# Mutating a minibinder against a Rugamonas polyketide cyclase family protein

The surface covered by the binder ran from a set of exposed strands, across a proline-containing loop, to the side of a helix. It was largely nonpolar in the middle, with charged residues at its edges. It belonged to a Rugamonas protein of the polyketide cyclase / dehydrase and lipid transport family, of which the sequence used here may be one domain.

Target sequence: MSKISVSIQLAASADRVWQMVGGFNGMPDWCRSIRNSTLHEGGRVRRLEASDGAIIVERLESFSEQERRYSYSIVASPLPVTNYQATVQVGPGEAGCLVEWSSTFYAAAEDEERIGAALRQIYQGGLDDLKRALGA

Starting sequence of the 72-residue minibinder: DELEEAFAHLSYSQILAVMFLARFNPEEISSRFLRALYRAIEENAPEWSPEEEEVVENNFDILERIYERANQ

Folding the sequences together gives this model.
Amino acid sequence: MSKISVSIQLAASADRVWQMVGGFNGMPDWCRSIRNSTLHEGGRVRRLEASDGAIIVERLESFSEQERRYSYSIVASPLPVTNYQATVQVGPGEAGCLVEWSSTFYAAAEDEERIGAALRQIYQGGLDDLKRALGA
Amino acid sequence: DELEEAFAHLSYSQILAVMFLARFNPEEISSRFLRALYRAIEENAPEWSPEEEEVVENNFDILERIYERANQ
């Protein structure tokens, strides 16, 4: 089982950051690599369109406003993985909050390193974009 | 041809892996590669969900655009 985690420390309050990052349909508002998101199945599924035209369809698995956390899985994605589950969480930080984007999944052994590197870049790029959107 | 035969029996996840790897090695995207991949997609698509088919077809279009830009 592969595990990926990236995080970013932000000076803004956890509540302000959660208002930006915590909406399952809100990725286009902060993540520059996602140009569109639509909700389906009563809000449990998001269909993302990436800036390069890729389509990613994801299902919301858990959501906690109190813990400022949500998790999701893949319905369909270009990523050649199985049992993918990811979590976005806003937690305490020294001068504001800490945002973590993490996942677990299985991949073929020959692909694991490239997939892990691609996901780290996607997550880090998204968290960098979030910082910029909040007034960097 | 040999590439078409190699792709002929790929599963959905193997097709995703082939397409994923091609994005890291764009020099390997040729007209033969795209034709072989298209035939594998066409042969397997009836077994896929609408979401799976949409994801694969859009990713194929991305590979075609990469090929076209490289051959301008």

Two binder helices formed the interface. Helix 2 lay across the target's P78–L79–P80 loop, reaching target R114 and I115 on one side and D52 on the other. Helix 4 followed the strands around target I55 and A76. Each variant was made from the running best and compared with it. All structures and outcomes described here were computed predictions, and none was measured in an experiment.

## E27S

Binder E27, a loop residue with no steady target contact, became serine. The model's guess was that this weakened binding, so the starting design remained the running best.

S27 made no steady contact either. Elsewhere, binder L21 gained target D111, binder F24 traded target R114 for A118, and binder E51 lost target V57 and V75. The loop may have influenced how the helices sat, though no direct contact explained the result.

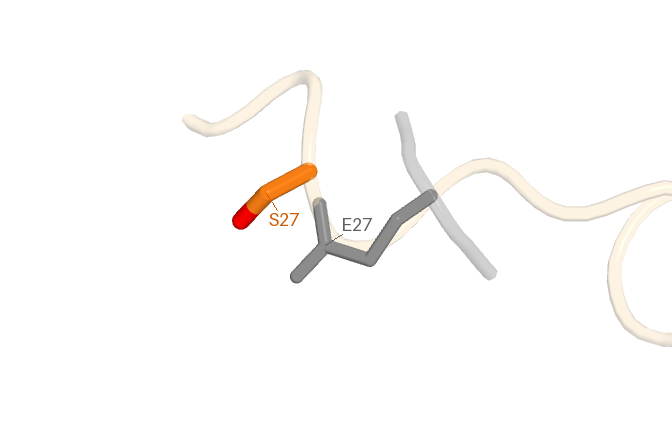
Binder mutation E27S, with the old side chain gray and the new one orange; target residues, blue in close-ups, were too distant to be drawn here. Here and below, any dashes link polar atoms that lie close in one sampled model; the discussion ignores those that don't recur across predictions.

## V55F

Binder V55 on helix 4, which nestled among target I55, A76, S77 and P78, became phenylalanine. Should this mutation be made, the prediction ran, recognition of the target would deteriorate sharply. It was not kept.

The binder could no longer be placed with confidence. An aromatic ring was probably too bulky for a space that fitted valine.

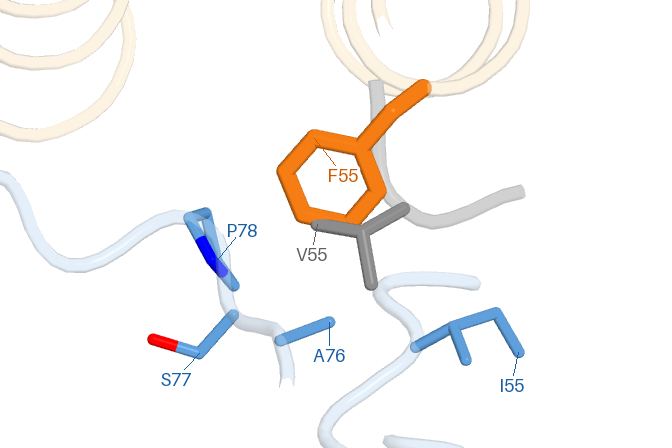
Binder mutation V55F beside target I55, A76, S77 and P78.

## N58S

Binder N58 on helix 4, which rested against target I55, became serine. Following this mutation, the binder was predicted to bind much more strongly, and the variant became the running best.

S58 kept the contact and added a hydrogen bond to the backbone of target I55. An exposed strand can offer unpaired backbone groups, and the short serine side chain apparently put its hydroxyl at a suitable distance from one.

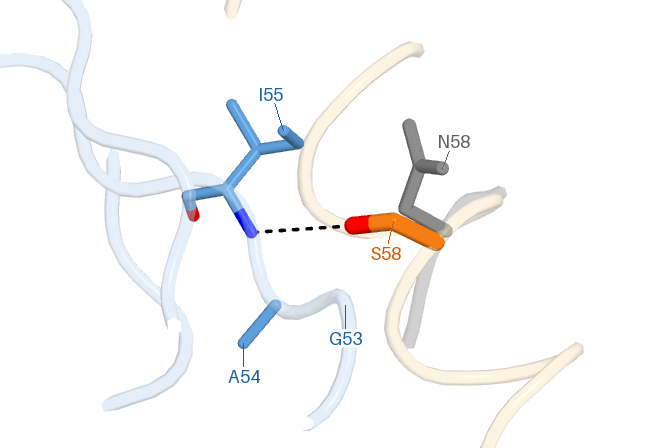
Binder mutation N58S beside target G53, A54 and I55.

## F24M and R69E

Binder F24 on helix 2, which lay against target R114, became methionine, while binder R69 on helix 4, without a steady target contact, became glutamate. The pair was expected to raise affinity, and both mutations joined N58S in the running best.

M24 still touched target R114, and E69 found no steady partner. Flexible methionine may have followed the arginine's hydrocarbon stem more closely, or the charge reversal may have helped indirectly. Neither mutation was made alone, so the credit could not be assigned.

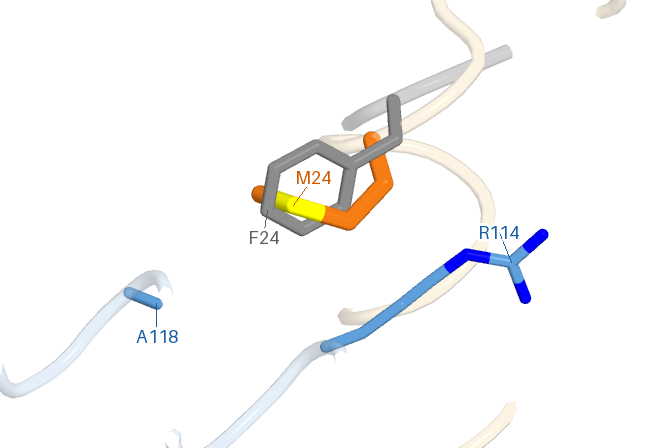
Binder mutation F24M beside target R114 and A118.

## R23F

Binder R23 on helix 2, which formed a salt bridge with target D52, became phenylalanine. This was a large loss for predicted binding, and arginine was retained.

No reliable arrangement of the complex emerged. Phenylalanine cannot pair with a carboxylate, so removal of the salt bridge was the likely cause.

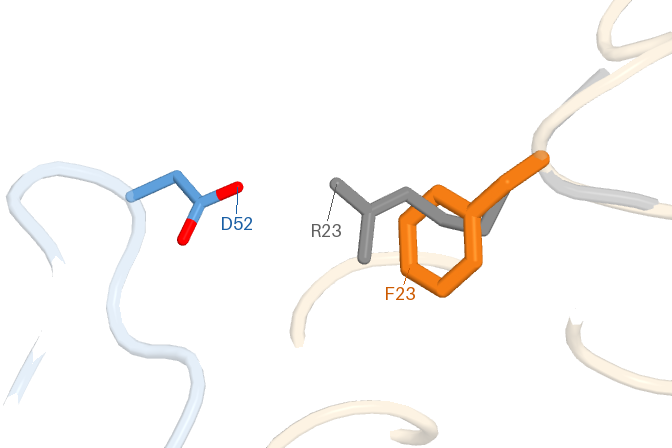
Binder mutation R23F near target D52, with the variant laid onto the earlier design's pose.

## F20I

Binder F20 on helix 2, which in the running best touched target L79, P80, R114, I115 and A118, became isoleucine. Introducing this mutation greatly lowered the computed affinity, and it was discarded.

The binder's position became uncertain. Phenylalanine had spanned the gap between the target's loop and helix, which a shorter, branched side chain probably could not do despite being hydrophobic.

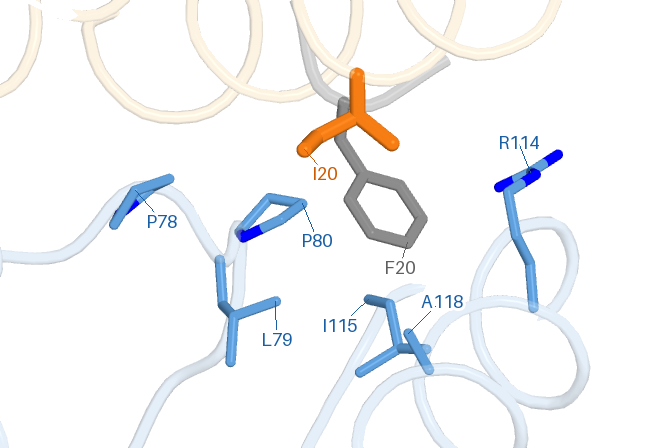
Binder mutation F20I among target P78, L79, P80, R114, I115 and A118.

## L21F

Binder L21 on helix 2, which only grazed target R114 in the running best, became phenylalanine. The model suggested that binding was about unchanged, and the running best stood.

F21 made no lasting target contact, so its extra surface presumably went unused.

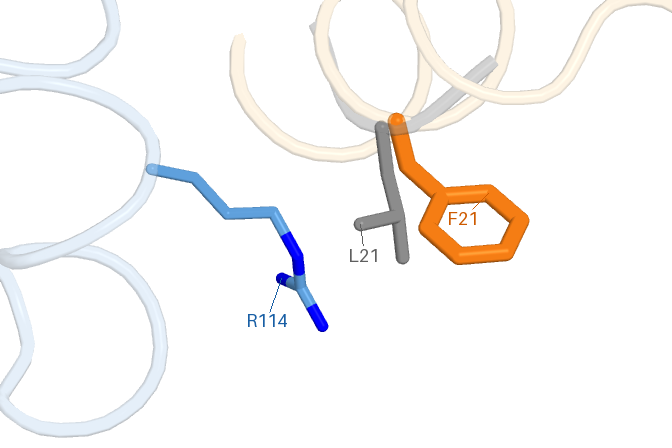
Binder mutation L21F near target R114.

## A17V

Binder A17 on helix 2, which sat against target P80, became valine. Were this mutation made, recognition was predicted to continue much as before. It was not carried forward.

V17 still met target P80, but binder L16 lost target P78 and binder F20 lost target L79. The added bulk seemed to be accommodated by small adjustments, with no net benefit.

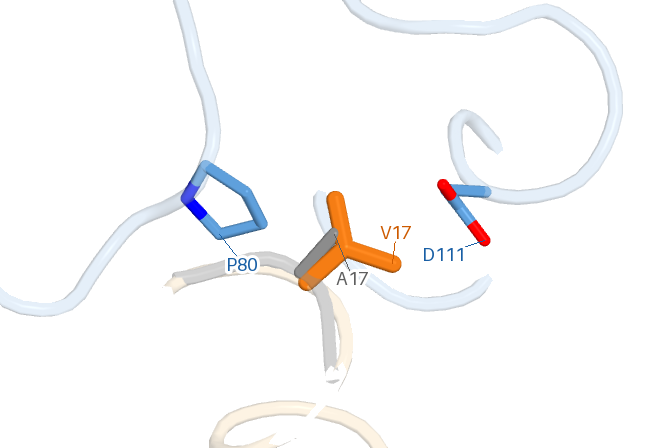
Binder mutation A17V beside target P80 and D111.

## Y12F and M19Q

On binder helix 2, Y12, which brushed target A76 and S77, became phenylalanine, and M19, which had no steady target contact, became glutamine. Following these mutations, the binder was predicted to bind more weakly, and neither was kept.

Neither new residue engaged the target consistently, and the contacts explained little. Loss of the tyrosine hydroxyl or altered packing within the binder might have mattered, but the two mutations could not be separated.

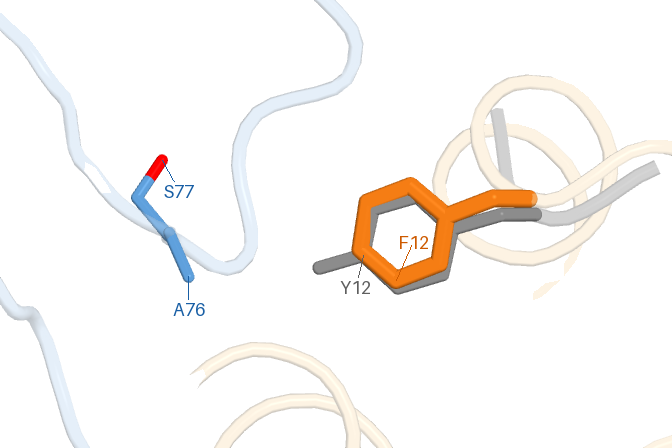
Binder mutation Y12F near target A76 and S77.

## F20R

Binder F20, lodged between target L79 and P80 in the loop and R114, I115 and A118 in the helix, became arginine. This mutation was expected to lower affinity severely, and the running best was unchanged.

The model settled on no dependable pose. Arginine would have brought a positive charge into a mostly nonpolar site beside target R114. Together with F20I, this suggested that the site needed both the shape and the hydrophobicity of the ring.

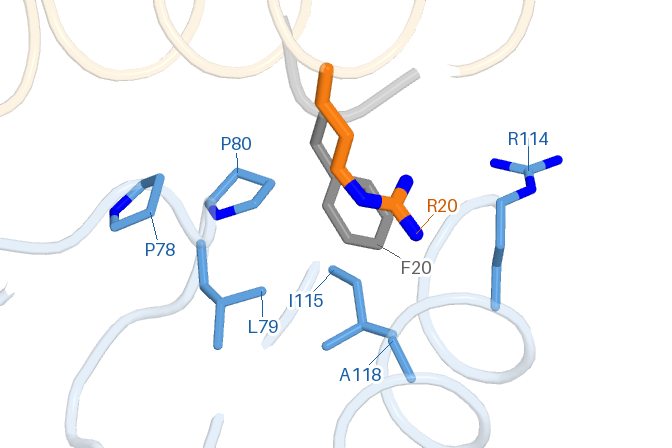
Binder mutation F20R among target P78, L79, P80, R114, I115 and A118.

## L16A

Binder L16 on helix 2, which lay over target P78 and P80, became alanine. The mutation was a heavy loss for modelled binding and was dropped.

A16 reached only target P80, while binder Y12 gained a hydrogen bond to the backbone of target S77. Proline rings offer nonpolar surface, and alanine probably covered too little of it for the new bond to compensate.

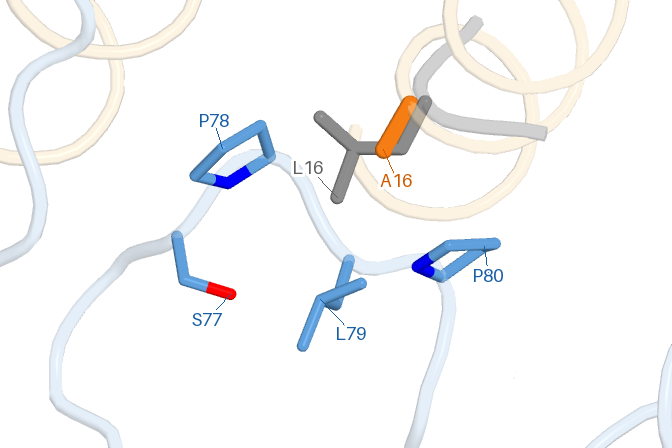
Binder mutation L16A beside target S77, P78, L79 and P80.

## V55L

Binder V55, in contact with target I55, A76, S77 and P78, became leucine. Introducing it lowered the predicted affinity steeply, so valine stayed.

L55 retained only target S77 and P78, and the pose shifted. Binder Q14 gained a hydrogen bond to target E110, binder F20 left target R114 and I115 and gained I122, and binder L16 lost target P78. As with V55F, the larger side chain apparently did not fit, and here the disturbance extended to the other helix.

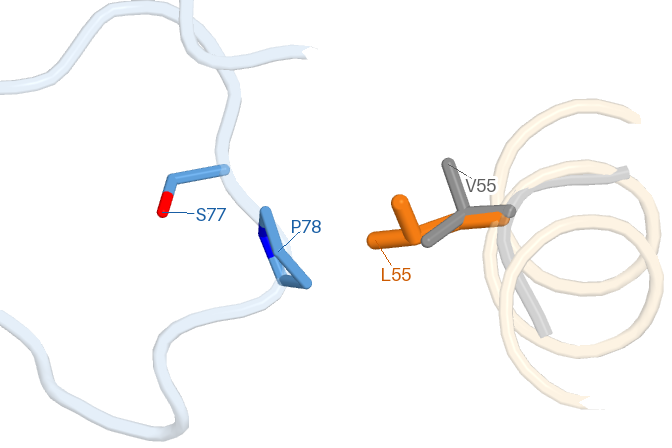
Binder mutation V55L beside target S77 and P78, with the old binder laid onto the new pose.

## L21V

Binder L21, in marginal contact with target R114, became valine. The computed estimate was that binding stayed about the same, and the mutation was not adopted.

V21 only skimmed target D111 and R114. Leucine had probably contributed little, leaving little to lose by shortening it.

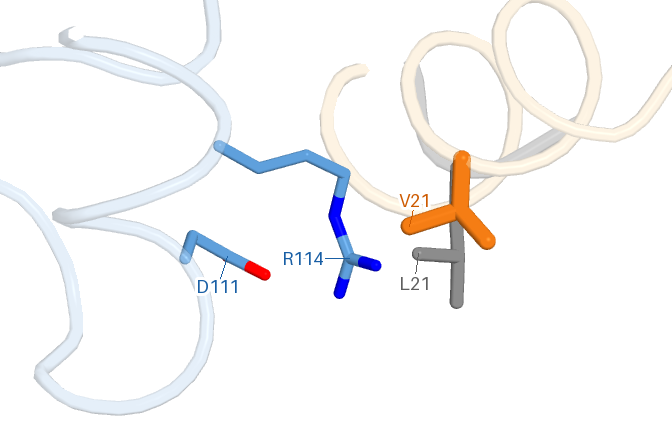
Binder mutation L21V near target D111 and R114.

## L21W

Binder L21, just within reach of target R114, became tryptophan. Should this mutation be made, the model indicated, recognition would continue essentially unaltered. The running best kept leucine.

W21 formed no steady target contact. With valine, phenylalanine and tryptophan all tolerated, the position appeared to lie at an open edge of the interface.

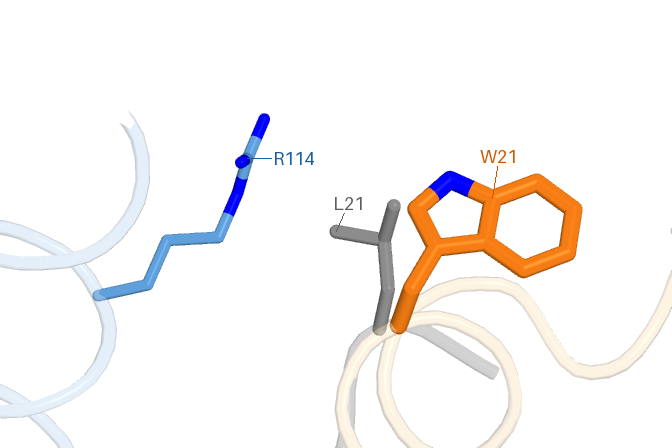
Binder mutation L21W near target R114.

## L16E and F20R

Binder L16, which covered target P78 and P80, became glutamate, and binder F20, which touched target L79, P80, R114, I115 and A118, became arginine. Following these mutations, predicted binding was far weaker, and both were discarded.

The complex could not be modelled with confidence. Burying charges against this nonpolar surface was probably costly. However, F20R alone had already caused a large predicted loss, so the effect of L16E remained unknown.

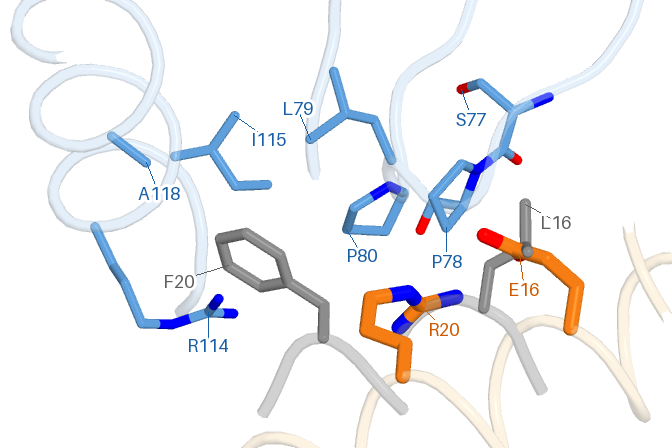
Binder mutations L16E and F20R among target S77, P78, L79, P80, R114, I115 and A118.

## L21N and R23Q

Binder L21, which lightly touched target R114, became asparagine, and binder R23, the salt-bridge partner of target D52, became glutamine. The pair was expected to lower affinity greatly and was not kept.

No trustworthy placement of the binder was found. Given R23F and the tolerance at position 21, loss of the positive charge was the likelier cause, since glutamine can form hydrogen bonds but no salt bridge. A polar residue had not been tried alone at 21, so L21N could also have contributed.

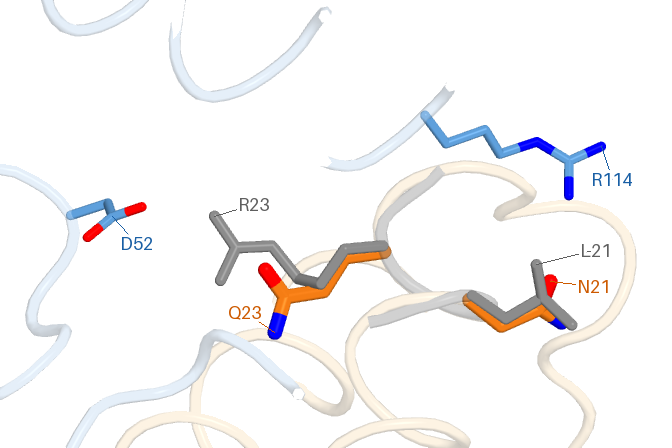
Binder mutations L21N and R23Q near target D52 and R114, with the variant laid onto the earlier design's pose.

## L16F and A17V

Binder L16, resting on target P78 and P80, became phenylalanine, and binder A17, against target P80, became valine. Together they were a large loss for computed binding, and the running best stood.

F16 touched target S77 as well as both prolines, and V17 kept target P80, but binder F20 lost target L79. A17V alone had shed that same contact with little predicted effect, so suspicion fell on F16 or on the combination. The ring may have crowded the loop even while touching more of it.

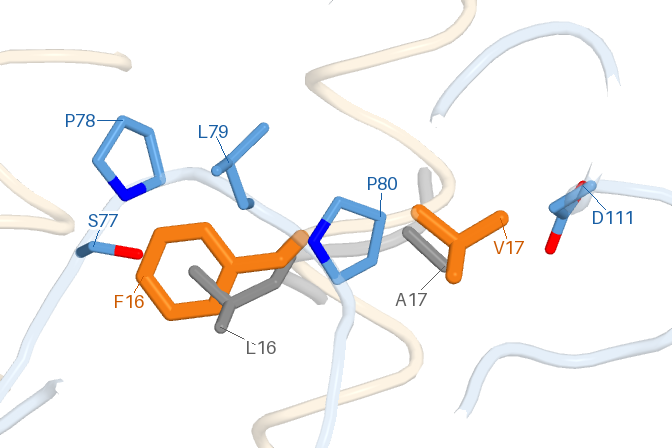
Binder mutations L16F and A17V beside target S77, P78, L79, P80 and D111.

## S13L

Binder S13 on helix 2, which scarcely reached target P80, became leucine. Introducing this mutation raised the predicted affinity, and the variant became the running best.

L13 lay against target P80, V81 and T82. The longer hydrophobic side chain probably extended the buried patch along a stretch of loop that serine had left uncovered.

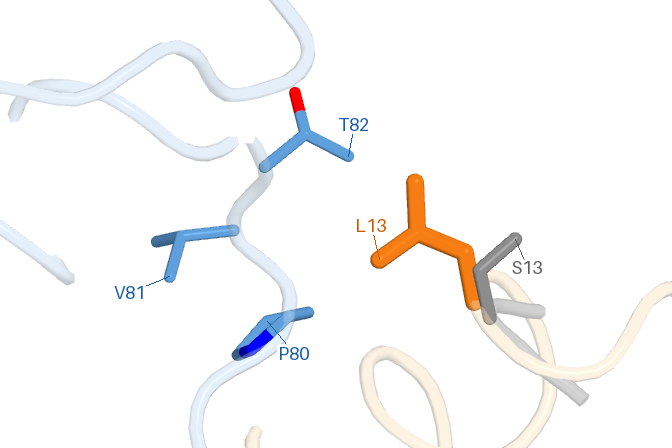
Binder mutation S13L beside target P80, V81 and T82.

## The design with S13L, F24M, N58S and R69E

The overall best design carried these four mutations. It was predicted to bind far better than the starting design, and its interface was modelled with confidence.

Final sequence: DELEEAFAHLSYLQILAVMFLARMNPEEISSRFLRALYRAIEENAPEWSPEEEEVVESNFDILERIYEEANQ

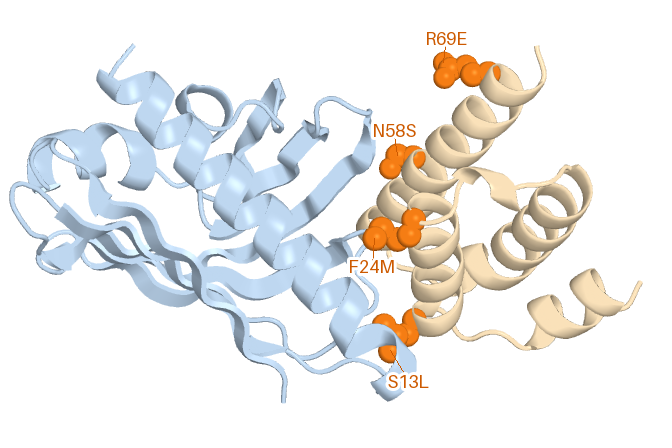
The whole final complex, with the target pale blue, the binder pale orange and the side chains that differ from the start as orange spheres.

## What the target wanted from a binder

On binder helix 2, the predictions favored closely fitted hydrophobic side chains around target P80: leucine at 13 and 16, alanine or valine at 17, and phenylalanine at 20 to bridge the target's loop and helix. They also favored arginine at binder position 23, opposite target D52. Binder M24 and E69 were supported only as a pair, while position 21 accepted hydrophobic residues of very different sizes.

On binder helix 4, they favored compact valine at 55 and serine at 58, whose hydroxyl could reach the backbone of target I55. Binder E54 paired with target R47, binder I62 covered target D52 to A54, and binder R65 bonded to the backbone of target D52. Binder E51 touched target V57 and V75 but lay near the like charge of target E41. These four positions were never varied, so their preferences remained open.

The predictions argued against enlarging binder V55, replacing F20 with a branched or charged residue, removing the charge of R23, and either shrinking L16 or enlarging it together with A17. E27S and the Y12F and M19Q pair showed that residues with little target contact were not always free to change. Overall, the predictions favored preserving the fitted nonpolar center and the salt bridge to target D52, while adding a backbone hydrogen bond and further hydrophobic coverage beside them.